# Substitutions in an antibody Fv against a Methylopumilus helix-turn-helix regulator

A cysteine lay partway along the first helix of the target, with aliphatic side chains and glutamates close by. The target was a helix-turn-helix transcriptional regulator from Methylopumilus, and the binder was an antibody Fv.

Target sequence: MDDKHPLLISACEYIEINLHRKIMILELKQHTKCSERTLQLIFKKHLNKSPFQYIEEQRLLKAHELIKQYKQSKKITDIAHEAGFRHLGRFSVKFKKRFGVSASDLAKKDSN

Starting Fv: VH: QITLKESGPTLVKPTQTLTLTCTVSGFEKRRRTPHWIRQPPGKALEWLGVIGLFPFRFYNAAFMSRLTITKDNSKNQVVLTMNNMDPVDTATYYCARWDLRVRTIQYWGQGTLVTVSS VL: DIQMTQSPSSLSASVGDRVTITCKASQDISDGLAWYQQKPGKAPKLLIYDASTRATGVPDRFSGSGYGTDFTFTISSLQPEDIATYFCQQYYSLPLTFGQGTKLEIK

Predicted structure:
């Protein structure tokens, strides 16, 4: 059990490739050939996160990168959707909590 | 079309520090998690380690006291640093990539031979 | 660490022969085993993963079998281009570990 690091590597690669869309726990179970309980335990043990907390963090990091790339040439709503967020209010709160600035302020800061 | 290329010195003296760079070319730059693997002449391949997607890093215990792997996403580079090189560390060093479909190593760089001698 | 013991260490066979290579794991690795082909001066090429599944573009003459600790790799009809070293690799746990290889030559 404690030596199942390759399953975690596989799960994280699957998450990154599919980050733009909803990822069902069933997909992760099928891809890694392990139970949901095993996934939760492995993610908590090695990442100190649930699989869905890990997905959210990766989406926030992608949104941050896209904002710096597009700045004001693309709407924040479109960037959030491209990063895989479905709920913009939740995105805004999580983004500011994670990075200390709002998504719109970050887009403006690089335009000056 | 993803490529991996190792670069760095080919000759290192005993006790010196080896620094090798893996440069990843191709489309999906951010998701690259290259592994470092080496092959001593005529011997089995040895897995050295990987720094995974945030915040993971896994090193082979046999090397972890002198091994560091770092990542520079802005340059698409992963850097291997191995301290206190010894002639037994003479090997071809590869960077290699895990593949989603096969769930193990599938893509390998061409490798670079590092010789450790006086 | 999981040790992978491979046999034979070298093998000489004629074109058209059936070639069999075995790999034994020091503990149960389920189907977490791959086979690679490595030609001199080249990087390894993945042939078989999950013990028995051929990688994309790998000819049908290459096959693998086994589960648990005992694994077999087979070339059903040896071709001149199959001259290489073949080795197994487990990915059931870290560190990833490799067999010492089987050097295959044509008579």
């Amino acid at each position: 059990m404690d030596d199942k690091h390759p399953l975690l590597i596989s799960a994280c690669e699957y998450i990154e490739i599919n980050l733009h869309r909803k990822i069902m726990i069933l997909e992760l179970k099928q891809h890694t050939k392990c139970s949901e309980r095993t996934l939760q335990l492995i993610f908590k043990k090695h990442l100190n996160k649930s699989p869905f907390q890990y997905i959210e963090e990766q989406r926030l990091l992608k949104a941050h990168e896209l904002i710096k790339q597009y700045k004001q040439s693309k709407k924040i709503t479109d960037i959030a959707h491209e990063a895989g967020f479905r709920h913009l209010g939740r995105f805004s709160v999580k983004f500011k909590k994670r990075f200390g600035v709002s998504a719109s302020d970050l887009a403006k800061k690089d335009s000056n | 079309q993803i490529t991996l290329k190792e670069s760095g010195p080919t000759l290192v003296k005993p006790t010196q520090t080896l620094t090798l760079t893996c440069t990843v070319s191709g489309f999906e730059k951010r998701r690259r998690t290259p592994h470092w693997i080496r092959q001593p002449p005529g011997k089995a391949l040895e897995w050295l380690g990987v720094i995974g997607l945030f915040p993971f890093r896994f090193y082979n215990a046999a090397f972890m006291s002198r091994l560091t792997i770092t990542k520079d996403n802005s340059k698409n580079q992963v850097v291997l640093t191995m301290n206190n090189m010894d002639p037994v560390d003479t090997a071809t060093y590869y960077c290699a990539r895990w593949d989603l479909r096969v769930r193990t190593i599938q893509y390998w760089g061409q490798g670079t031979l590092v010789t450790v001698s006086s | 660490d999981i040790q992978m013991t491979q046999s034979p260490s070298s093998l000489s066979a004629s074109v058209g022969d059936r070639v069999t290579i075995t790999c034994k794991a020091s503990q149960d690795i389920s189907d977490g085993l791959a086979w690679y082909q490595q030609k001199p001066g080249k990087a390894p090429k993945l042939l078989i993963y999950d013990a028995s599944t051929r990688a994309t573009g790998v000819p049908d003459r290459f096959s693998g079998s086994g589960y648990g600790t005992d694994f077999t790799f087979t070339i059903s009809s040896l071709q001149p281009e199959d001259i290489a070293t073949y080795f197994c690799q487990q990915y059931y746990s870290l560190p990833l570990t490799f067999g010492q290889g089987t050097k295959l030559e044509i008579k």

Every structure and binding outcome here was predicted by computer, and none was measured at the bench. Residues were numbered sequentially along each chain. A script chose the substitutions, applying each set to the best design so far, called the working design. The starting Fv had no reliable placement on the target.

## Heavy F56L/R103G and light S30K

Heavy F56L/R103G with light S30K underperformed the start in silico and was dropped. It removed an aromatic ring from CDR-H2 and a positive charge from CDR-H3, and added a lysine to CDR-L1. Neither design docked convincingly, so contacts could not explain the result.

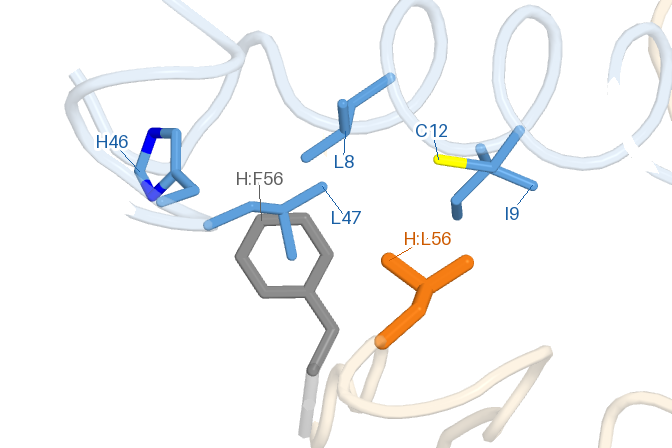
Heavy F56L, with the old side chain in gray, the new one in orange, and target L8, I9, C12, H46 and L47 in blue. The close-ups each come from a single predicted structure, whose polar contacts are dashed; the text goes by what most predictions agree on, which may be fewer bonds.

## Heavy G52V/F56L

With heavy G52V/F56L, the modelled interaction got stronger, and this became the working design. CDR-H2 now had a defined position: heavy L56 rested against target L8 and L47, while heavy V52 grazed target I9 and C12. Aliphatic side chains plausibly suited this nonpolar patch, although F56L had also been in the losing variant and was no guarantee of improvement.

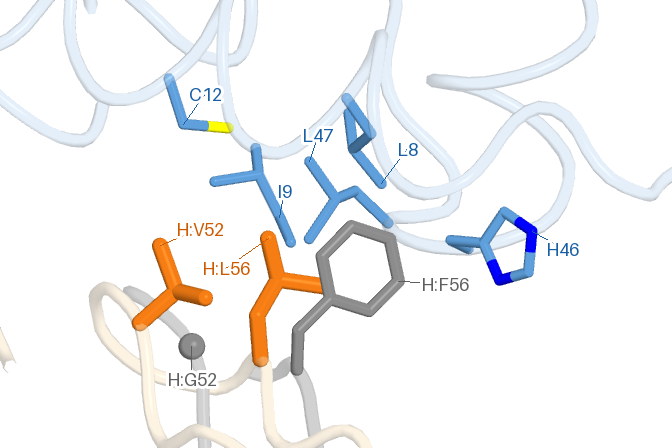
Heavy G52V/F56L beside target L8, I9, C12 and L47.

## Heavy R31S/F54Y and light L94T

Heavy R31S/F54Y with light L94T was computed to be favorable and was kept. Heavy S31 hydrogen-bonded to target E13, replacing the arginine's salt bridge to target E16 and hydrogen bond to target Q58. Heavy Y54 made backbone hydrogen bonds with target Y54 and Q58, which the phenylalanine had only brushed.

Light T94 lost the leucine's contact with target I9 but stayed against target H5 and P6, adding a hydrogen bond to that histidine. Better polar pairing may have helped, but no single substitution could be credited.

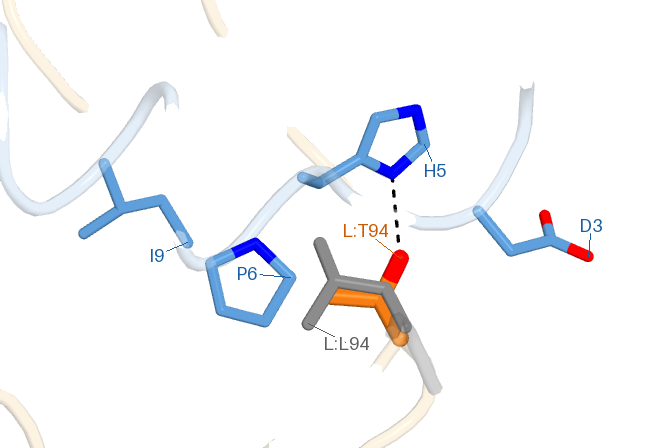
Light L94T with target D3, H5, P6 and I9.

## Heavy P55T/F58I/W98R

Heavy P55T/F58I/W98R outperformed the working design in silico and replaced it. In CDR-H3, heavy W98 had covered target P6, I9 and E13 and hydrogen-bonded to target S10; the arginine instead formed a salt bridge with target E13. Heavy T55 traded the proline's contact with target L47 for hydrogen bonds to target Y54 and Q58, and heavy I58 stayed on target I9. Together, the new polar contacts apparently outweighed the lost aromatic surface.

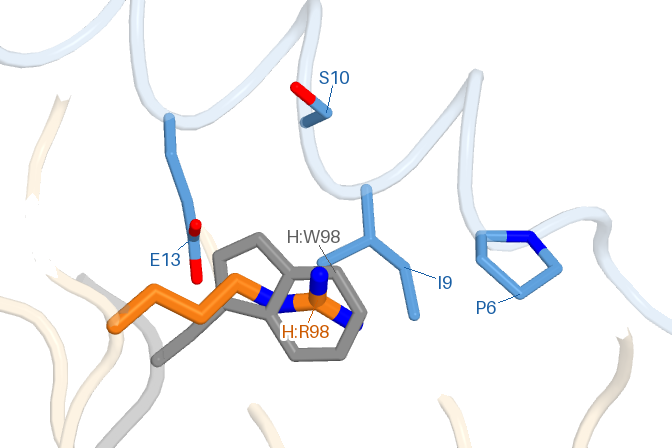
Heavy W98R with target P6, I9, S10 and E13.

## Heavy T33S

Heavy T33S alone was superior by the score and was carried forward. Both side chains hydrogen-bonded from CDR-H1 to target E16, so that bond did not explain the gain. Removing the methyl group perhaps let the loops settle differently, since heavy L56 now reached target I9.

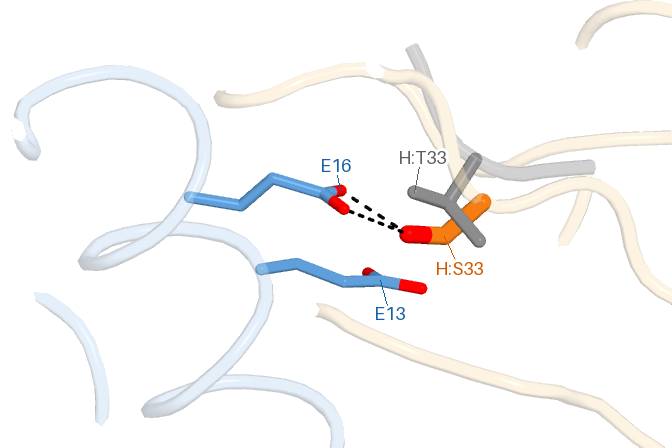
Heavy T33S near target E13 and E16.

## Heavy E28I/L56I/L100F

The modelled interaction got much weaker with heavy E28I/L56I/L100F, which was discarded. Heavy I56 shifted from target L8 and I9 toward target L47 and Y54, losing a backbone hydrogen bond to the latter. Heavy F100 exchanged target H31 for target Y14, and heavy I28 made no lasting contact. A beta-branched residue may have fitted the nonpolar patch poorly, but that was not tested separately.

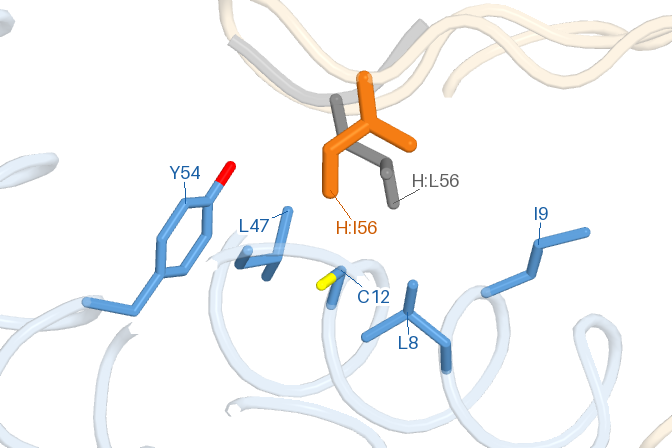
Heavy L56I among target L8, I9, C12, L47 and Y54.

## Heavy H35I

Heavy H35I was computed to be roughly neutral and was not adopted. The histidine's hydrogen bond to target E13 disappeared, while heavy S31 gained contact with target I17. The bond seemed dispensable, possibly because heavy R98 also engaged that glutamate.

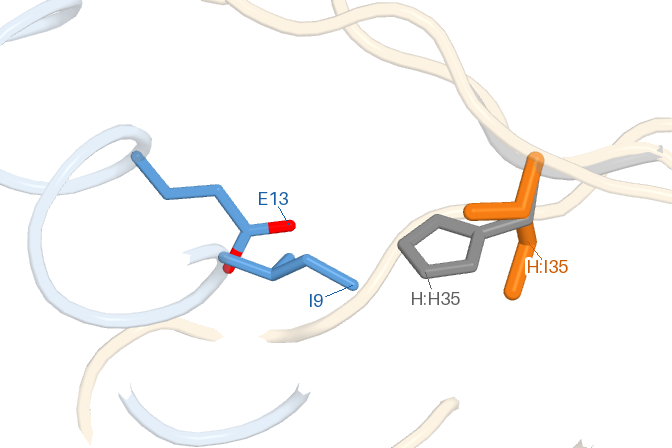
Heavy H35I near target I9 and E13.

## Heavy Y54E/R98H and light Y91W

Heavy Y54E/R98H with light Y91W was far inferior by the score and was set aside. Heavy Y54 had lain along target L61, K62 and E65, hydrogen-bonding to target Q58 and E65. Glutamate kept none of this, perhaps partly through repulsion by target E65. Heavy H98 reduced the salt bridge with target E13 to a hydrogen bond. Either loss could have outweighed the closer contact of light W91 with target P6.

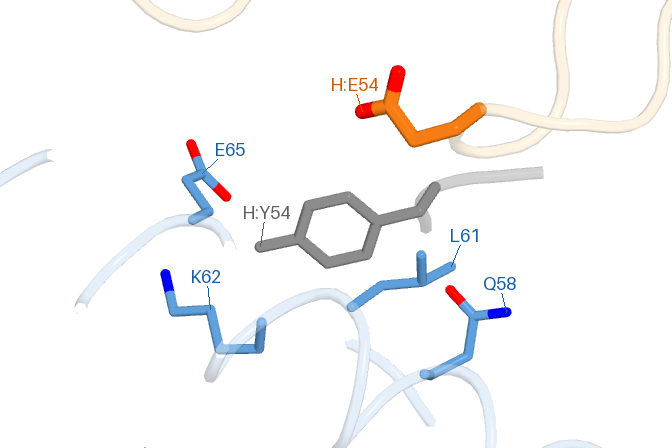
Heavy Y54E with target Q58, L61, K62 and E65.

## Heavy R30Q/S33L/V52E

Heavy R30Q/S33L/V52E underperformed badly in silico and was dropped. The Fv could no longer be placed reliably. Previously, heavy R30 and S33 had hydrogen-bonded to target H20 and E16, respectively, and heavy V52 had sat against target C12 and E13. Likely problems were leucine's lack of a hydroxyl and the new carboxylate beside target E13.

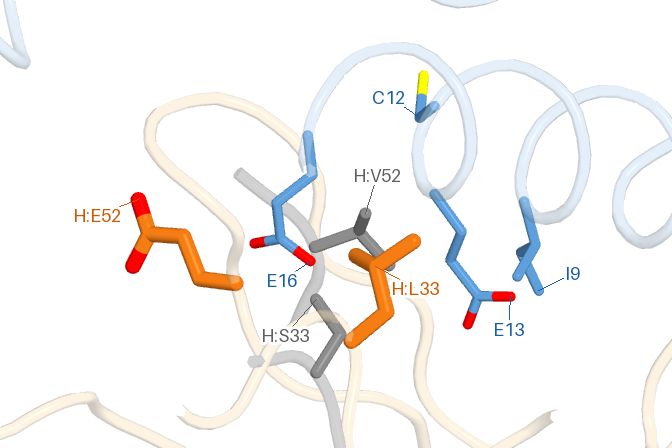
Heavy S33L/V52E laid onto the earlier design's pose, with target I9, C12, E13 and E16.

## Heavy V52T/L53W

Heavy V52T/L53W was computed to be strongly unfavorable, so the working design stood. Heavy T52 lost the valine's packing against target C12 and E13. Heavy L53 had touched target C12, I15, E16 and Q58, whereas tryptophan retained only the glutamate, without the backbone hydrogen bond. Heavy Y54 and T55 also lost hydrogen bonds, suggesting that added bulk or polarity had displaced the loop.

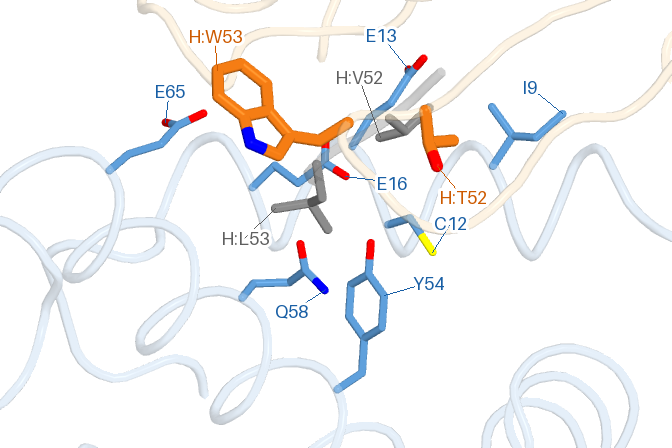
Heavy V52T/L53W with target C12, E13, E16, Y54 and Q58.

## Heavy L53G and light Y91R/Y92G

Heavy L53G with light Y91R/Y92G strengthened the modelled interaction and became the working design. Heavy G53 gave up the leucine's packing but kept the backbone hydrogen bond to target E16. Heavy Y54 settled against target Q58, and heavy R103 gained a hydrogen bond to the backbone of target H31. Both light positions remained peripheral. Glycine may have relaxed CDR-H2, though the light substitutions could also have acted indirectly.

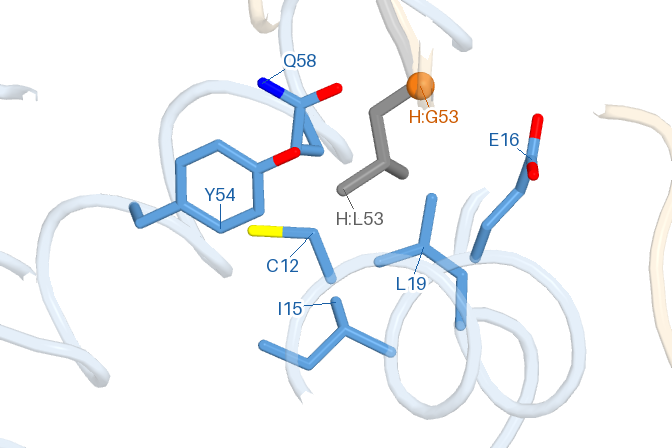
Heavy L53G with target C12, I15, E16 and Q58.

## Heavy R32N and light G92R

Heavy R32N with light G92R was about level by the score and was not kept. Heavy N32 added a backbone hydrogen bond to target E16, without evident benefit. Light R92, like the glycine, only skimmed target D3 and P6.

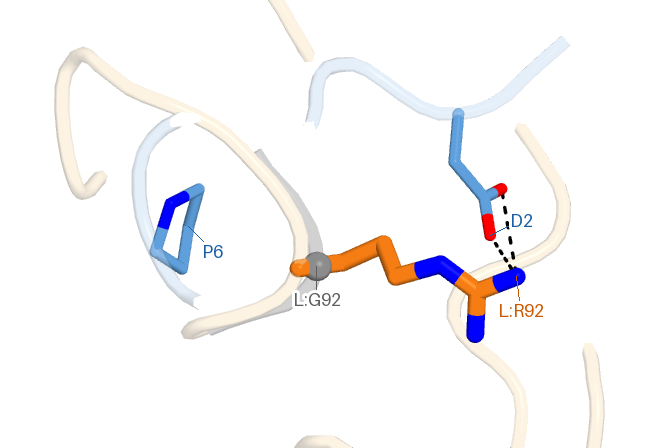
Light G92R near target D2 and P6.

## Heavy L56K/R103Y and light G92E

For heavy L56K/R103Y with light G92E, the modelled interaction got far weaker, and the variant was rejected. Heavy K56 left target L8, I9 and C12 for target L47 and the backbone of target H46, plausibly because its charge suited the nonpolar patch poorly. Heavy Y103 packed against target S10 and H31, and light E92 formed a salt bridge with target K4, but these gains did not rescue the variant.

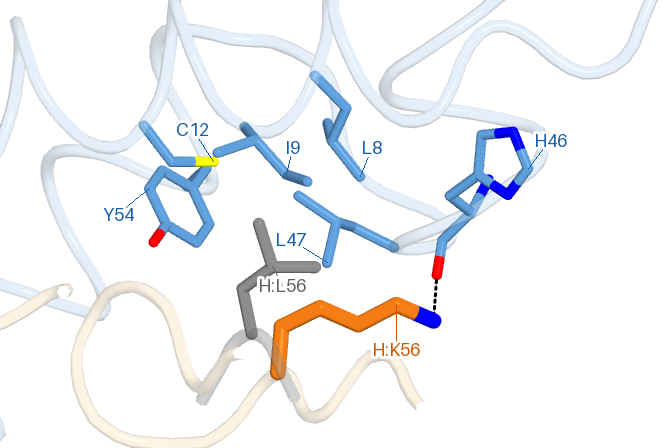
Heavy L56K with target L8, I9, C12, H46 and L47.

## Heavy L56F/R103Y and light G92Y

Heavy L56F/R103Y with light G92Y was inferior by the score and was dropped. Heavy F56 kept the leucine's contacts and added target L47, heavy Y103 removed a positive charge near target K33, and light Y92 merely brushed target P6. These contacts did not explain the loss. R103Y was shared with the previous variant but was never isolated.

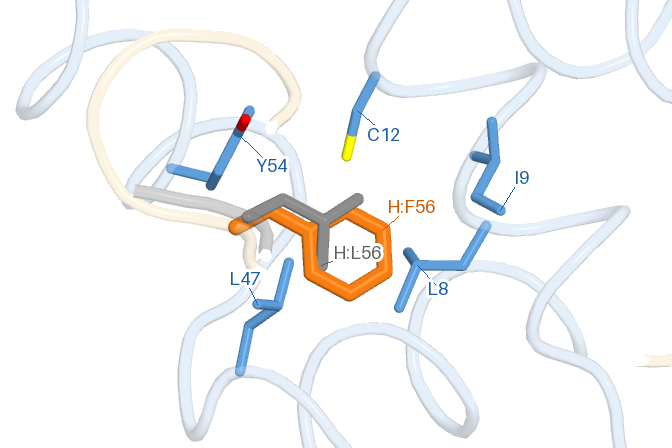
Heavy L56F among target L8, I9, C12, L47 and Y54.

## Heavy I58V/R103K and light S30Y

Heavy I58V/R103K with light S30Y left the modelled interaction essentially unchanged and was not adopted. Heavy V58 still touched target I9. Heavy K103 preserved both the hydrogen bond to the backbone of target H31 and the like charge near target K33. Light position 30 stayed out of steady contact.

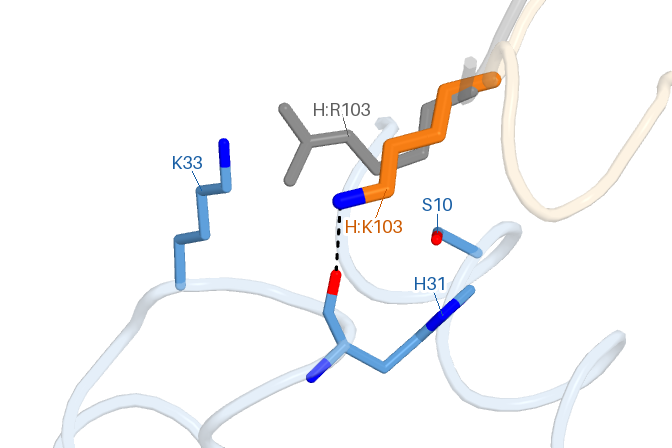
Heavy R103K with target S10, H31 and K33.

## The resulting design and the target's preferences

The best design overall carried heavy R31S/T33S/G52V/L53G/F54Y/P55T/F56L/F58I/W98R and light Y91R/Y92G/L94T. It far outperformed the start in silico and had a confidently predicted interface.

Final Fv: VH: QITLKESGPTLVKPTQTLTLTCTVSGFEKRSRSPHWIRQPPGKALEWLGVIVGYTLRIYNAAFMSRLTITKDNSKNQVVLTMNNMDPVDTATYYCARRDLRVRTIQYWGQGTLVTVSS VL: DIQMTQSPSSLSASVGDRVTITCKASQDISDGLAWYQQKPGKAPKLLIYDASTRATGVPDRFSGSGYGTDFTFTISSLQPEDIATYFCQQRGSTPLTFGQGTKLEIK

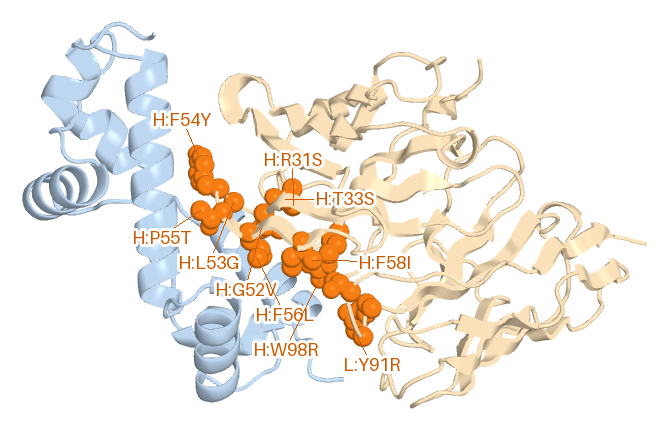
The whole final complex, with the target in pale blue, the binder in pale orange, and side chains that differ from the start as orange spheres.

The predictions favored an interface centered on CDR-H2, with aliphatic heavy V50, V52, L56 and I58 covering target L8, I9 and C12. Next to these, they favored glycine at heavy 53, tyrosine at heavy 54 along the target helix from Q58 to E65, and threonine at heavy 55 for target Q58.

The target's glutamates were best matched by positive charges and hydrogen-bond donors: heavy R98 for target E13, and heavy S33 and framework K71 for target E16. At the edges, heavy L100 covered target I17 and H31, and light T94 hydrogen-bonded to target D3 and H5.

The predictions disfavored variants with charge at heavy 52, 54 or 56, a bulky ring at heavy 53, or loss of the heavy 33 hydroxyl or heavy 98 arginine. Those substitutions all came in combinations, so their individual costs remained inferences.